A binder for this site on the sigma-70 subunit of Amycolatopsis RNA polymerase has to cover a helical surface rich in leucine, valine and phenylalanine while also accommodating the charged side chains among them. Burying the nonpolar groups is favorable, but stripping water from a charge is costly unless it gains a partner. The structures and binding effects described here all come from evaluating computer models, and none is measured.

Target sequence: MKVDDGTIPAEAFDAHRVQLRTVAHRLLGSPDAADAAMREALARLTDAGVDNNLGSWLTAVVARVCIEQLRGREADVDLSNEARLADSVGLALVIALEQLTPAERLTFVLRDLFAMPYDEIGPIVNRSPVAARQLADRARHLVHDAGIDF

The starting design is a 68-residue minibinder: MRRRRRREEERRKLKKLIIKMAKMRRAIDYLEREFDSTSETSKRISRYLKEKFEETEEEFAELMRRRR

Its first helix runs along the target from V77 and E82 to R105, and its second lies against target F114, M116 and I124. Each step makes substitutions in the parent, the best design up to that point, and is compared with it.

The first step is K23M/R26A, and predicted affinity falls sharply. In the parent, binder K23 lies against target V89, L93 and F150 and hydrogen-bonds to the D149 backbone, while binder R26 covers target G90, L91 and V94. Methionine cannot donate that hydrogen bond, and alanine removes most of a long side chain. The variant cannot be placed reliably, and either change could be responsible.

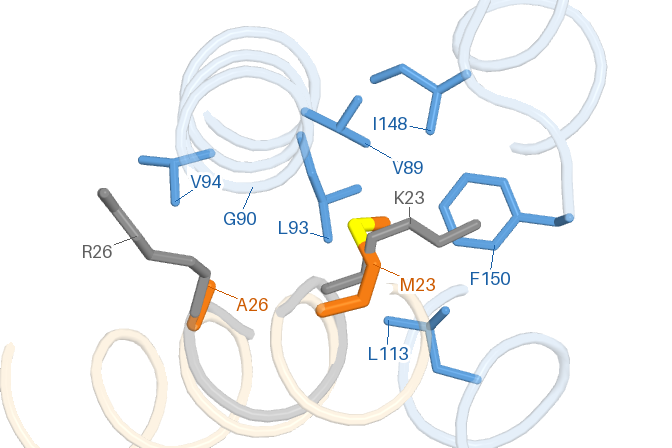
K23M/R26A overlaid on the parent's pose near target V89, G90, L93, V94 and F150, with old side chains gray, new ones orange and target residues blue. Only one of the repeated predictions is pictured each time, with dashes for its possible hydrogen bonds; the text follows the consensus of the predictions, so the two can differ.

A22W also brings a large fall in predicted affinity. The binder's alanine sits against target A86, whereas tryptophan meets D87 instead, and the salt bridge from binder K15 to target E74 disappears. The helices probably approach too closely here to admit an indole ring.

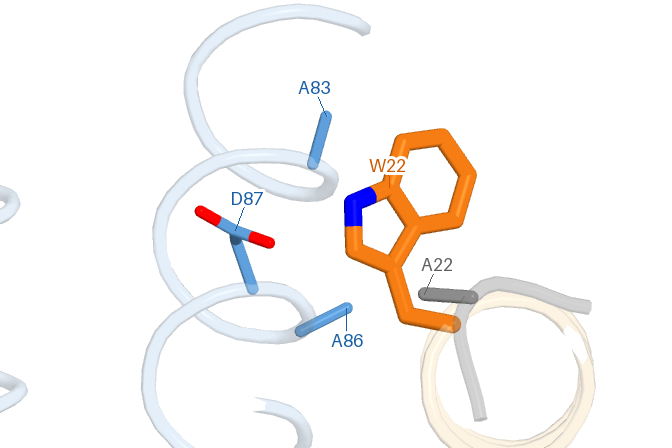
A22W beside target A83, A86 and D87.

With A27T, predicted affinity rises. Alanine touches only target V109, but threonine also reaches L93 and L113, suggesting that its small branched side chain fills spare room among these aliphatic residues. Nearby, binder K23 trades target V89 and F150 for L113. This variant becomes the parent.

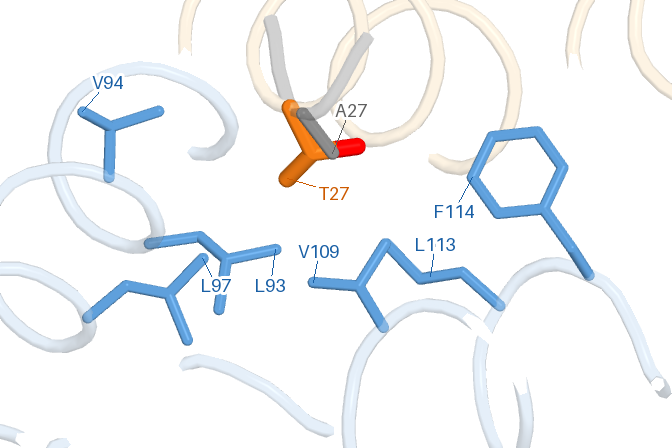
A27T among target L93, V109 and L113.

K15R/I18L leaves predicted affinity about level. Binder K15 forms salt bridges with target E74 and E82, of which arginine keeps the one to E82. Leucine at 18 rests on E82 as isoleucine does. Both substitutions preserve the side chain's character, and neither is carried forward.

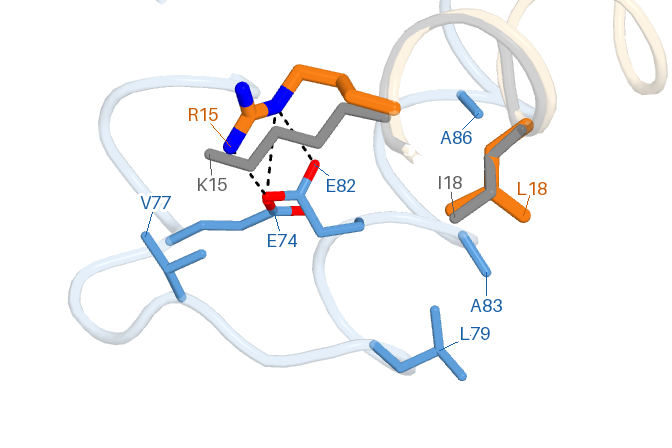
K15R/I18L near target E74, V77 and E82.

Predicted affinity rises with K23M/L49M. Binder K23 touches target L93 and L113, and methionine adds V89 and F150, putting an uncharged, flexible chain in a nonpolar pocket. On the second helix, M49 keeps the leucine's contact with target F114 and extends to L110. Both changes plausibly improve burial, though their shares cannot be separated. The result casts suspicion on R26A in the first step, with the caveat that the surrounding sequence differs. The parent now carries K23M/A27T/L49M.

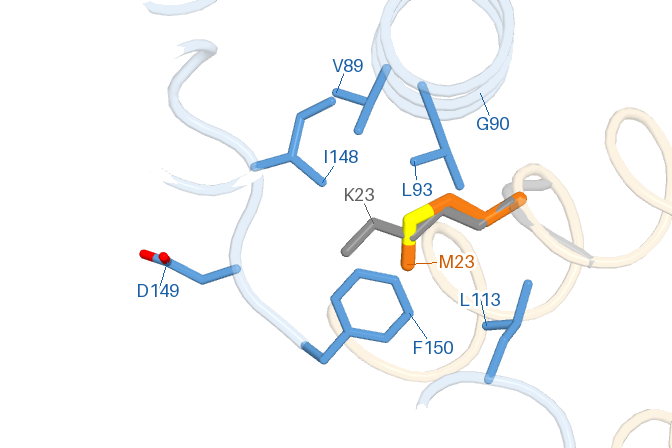
K23M with target V89, L93, L113 and F150.

On its own, K15R makes no appreciable difference to predicted affinity. Lysine and arginine both lie against target E82 and form a salt bridge with it, so either cation appears to serve. The parent keeps K15.

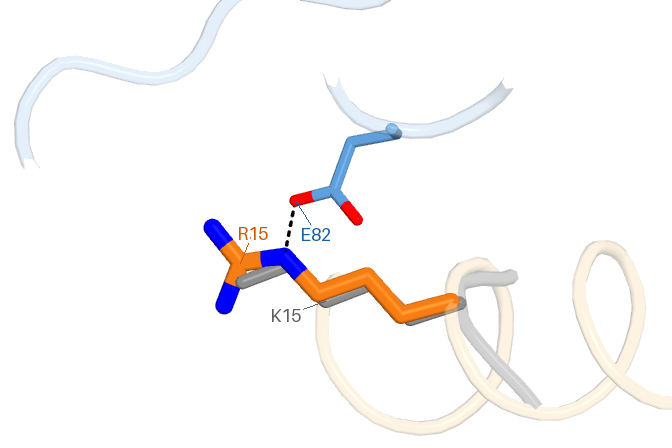
K15R next to target E82.

After I19R, predicted affinity is essentially unchanged. Isoleucine contacts target A86 and V89; arginine retains V89 but brings its positive charge close to target R71. The contacts do not explain why this costs so little, and the substitution is not kept.

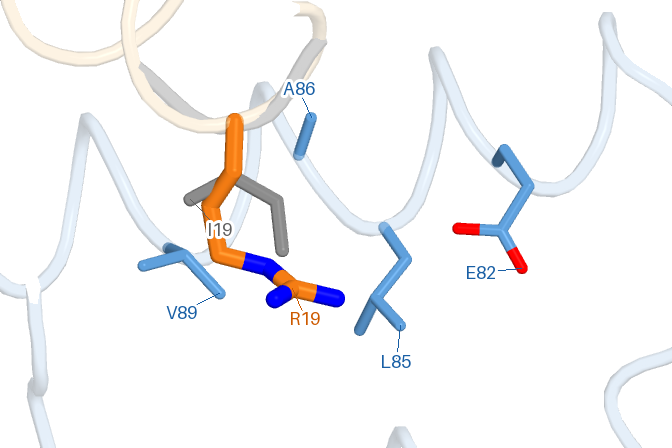
I19R near target L85, A86 and V89.

S46L holds predicted affinity near the parent's level. Neither serine nor leucine at this second-helix position makes a lasting contact with the target, so the added nonpolar surface apparently has nothing to bind. Serine stays.

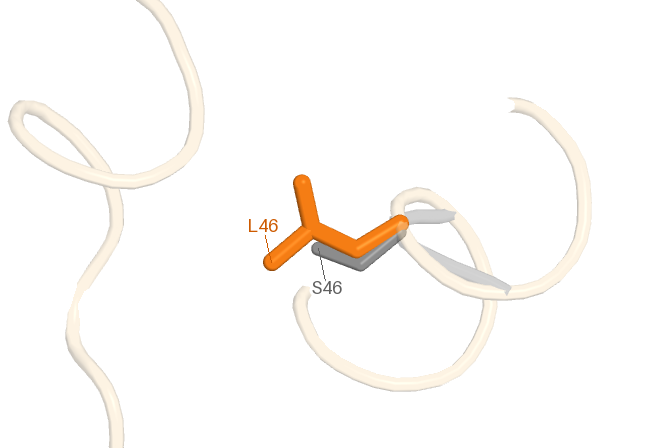
S46L, with no target residue near enough to show.

Predicted affinity falls steeply with L31Y. The binder's leucine rests on target V109, but tyrosine meets I124 and the binder adopts a different pose. The likely cause is that a long, rigid phenol does not fit the space that leucine occupies.

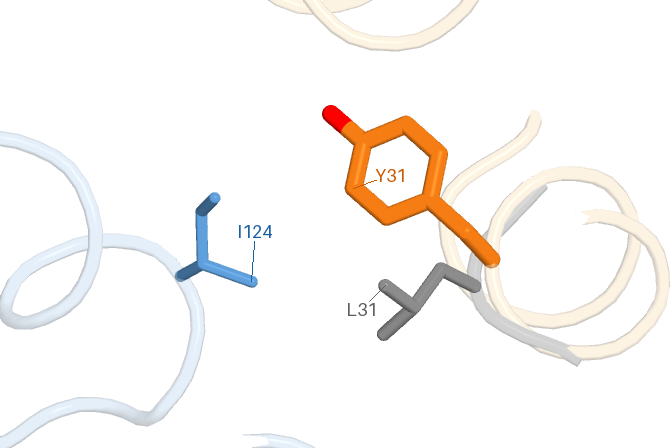
L31Y and target I124, with the parent overlaid on the new pose.

I18L alone has little effect on predicted affinity. Both isomers lie against target E82, so the position of the branch seems unimportant. Binder T27 regains a contact with target L93 without evident benefit, and the parent is retained.

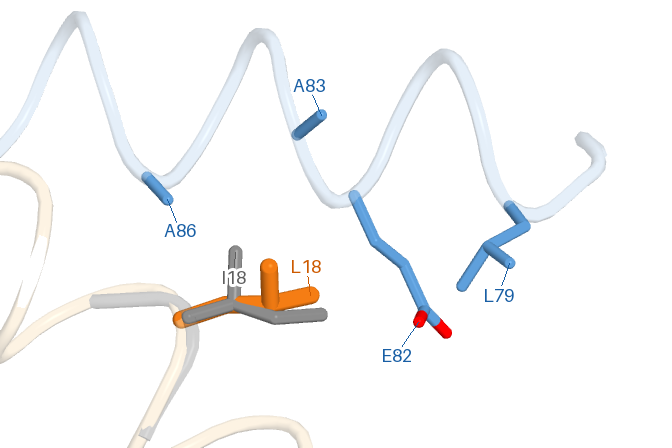
I18L near target L79, E82, A83 and A86.

For L31Y/T38G, the fall in predicted affinity is large. Tyrosine again exchanges target V109 for I124, and the pose shifts, separating binder K15 from target E82 and binder M23 from target V89. Position 38, in the binder's loop, has no persistent target contact as threonine or glycine. Any flexibility that glycine adds fails to make up for the tyrosine.

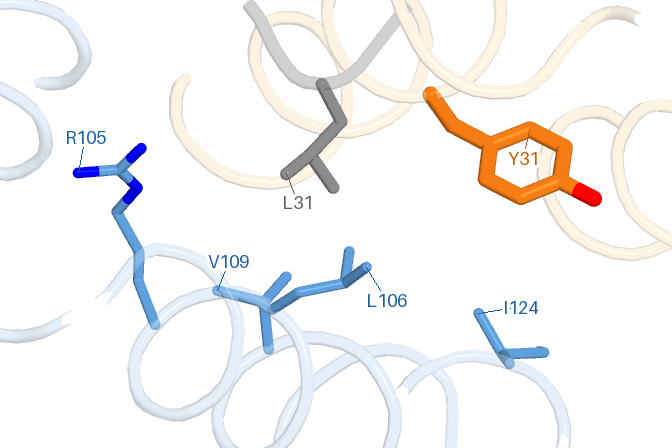
L31Y with target R105, L106, V109 and I124.

I19R/M24Q gives about the same predicted affinity as the parent. Binder R19 again touches target V89 and sits near R71. Binder M24 lies against target L113 and F114, while glutamine keeps F114 and hydrogen-bonds to the L113 backbone. That bond may offset the lost nonpolar contact, but the pair offers no advantage and is set aside.

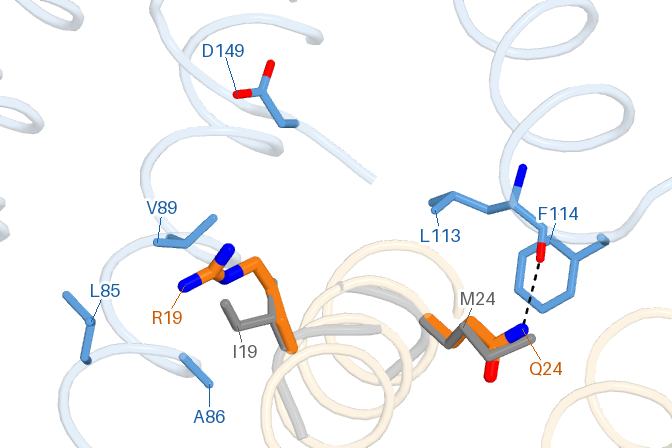
I19R/M24Q near target A86, V89, L113 and F114.

Predicted affinity hardly moves with E34T. The binder's glutamate forms a salt bridge with target R105, and threonine makes no lasting contact. The ion pair may be worth little because it competes with water, or a new contact between binder T41 and target I124 may compensate. The parent keeps E34.

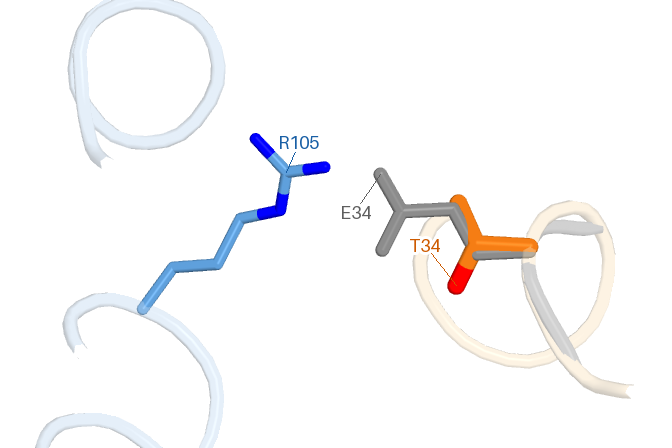
E34T beside target R105.

Under Y30K/R44K, predicted affinity falls a long way. Binder Y30 spreads across target V94, E98 and R105 and hydrogen-bonds to R105. Lysine gains a salt bridge with E98, but gives up the ring's packing and puts a positive charge beside R105. The pose shifts, and binder I18 and A22 lose target E82 and A86. Position 44 has no regular target contact in either form, so Y30K is the likelier cause, although it is not tested alone.

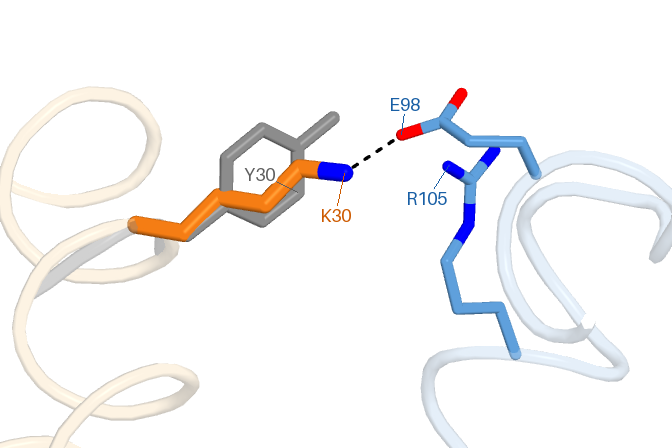
Y30K near target E98 and R105, with the parent overlaid on the new pose.

Y48S causes a steep fall in predicted affinity. The binder's tyrosine lies on target F114 and M116 and hydrogen-bonds to the backbone of F114, A115 and M116. Serine also has a hydroxyl but is evidently too short to reach. It holds no stable contact and the pose changes, suggesting that Y48 anchors the second helix.

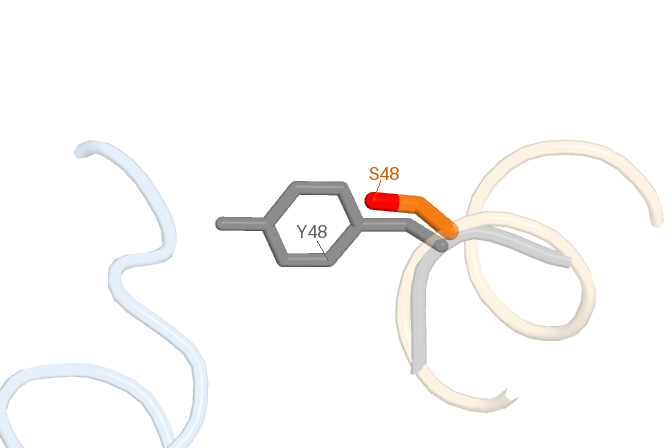
Y48S with the parent overlaid on the new pose and no target residue near enough to show.

M49W sends predicted affinity far below the parent's. Methionine fits against target L110 and F114, whereas the tryptophan variant yields no dependable pose. Since leucine is also accommodated here, the size and rigidity of the indole are the probable obstacle.

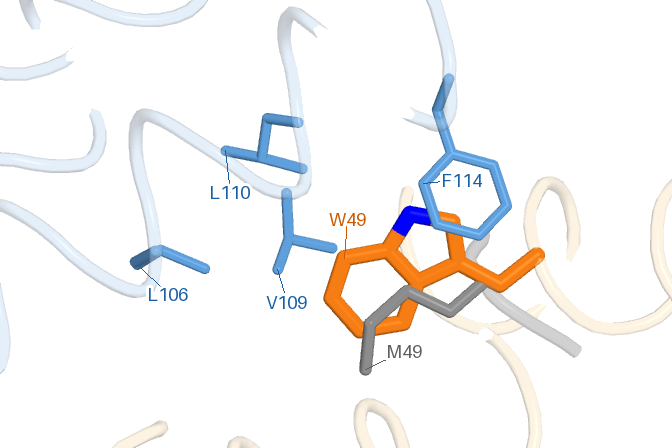
M49W with target L106, V109, L110 and F114.

The best design overall is K23M/A27T/L49M, which has a confidently modelled interface and higher predicted affinity than the start: MRRRRRREEERRKLKKLIIKMAMMRRTIDYLEREFDSTSETSKRISRYMKEKFEETEEEFAELMRRRR

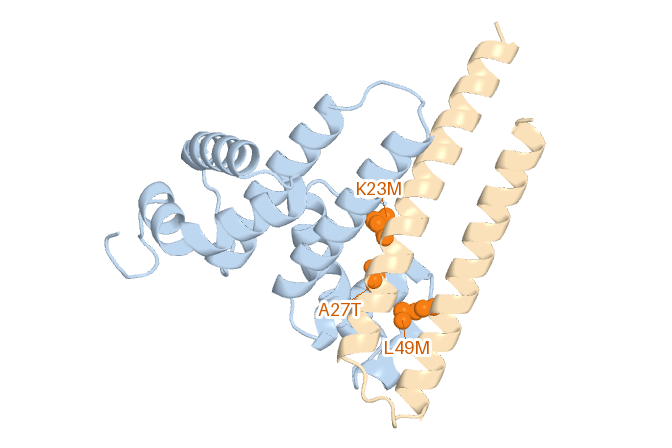
The final complex, with the target pale blue, the binder pale orange and the side chains that differ from the start as orange spheres.

Against this target, the predictions favor closely fitted side chains over the nonpolar center of the site. That means a small branched threonine at binder 27 against target V109 and L113, and methionines, supported as a pair, at 23 against V89, L93, L113 and F150 and at 49 against L110 and F114. They also favor keeping tyrosine at binder 48, where it both packs and bonds to the target backbone, and probably at 30, across target V94, E98 and R105. Binder R26, which pairs with target D87 and covers G90 and L91 in the final model, is likely worth keeping too.

Binder positions 15, 18, 19, 24, 34 and 46 accept the substitutions tried with little predicted effect. The changes to avoid are large aromatics in place of binder A22, L31 or M49, a short side chain at 48 and, less certainly, a positive charge at 30 next to target R105.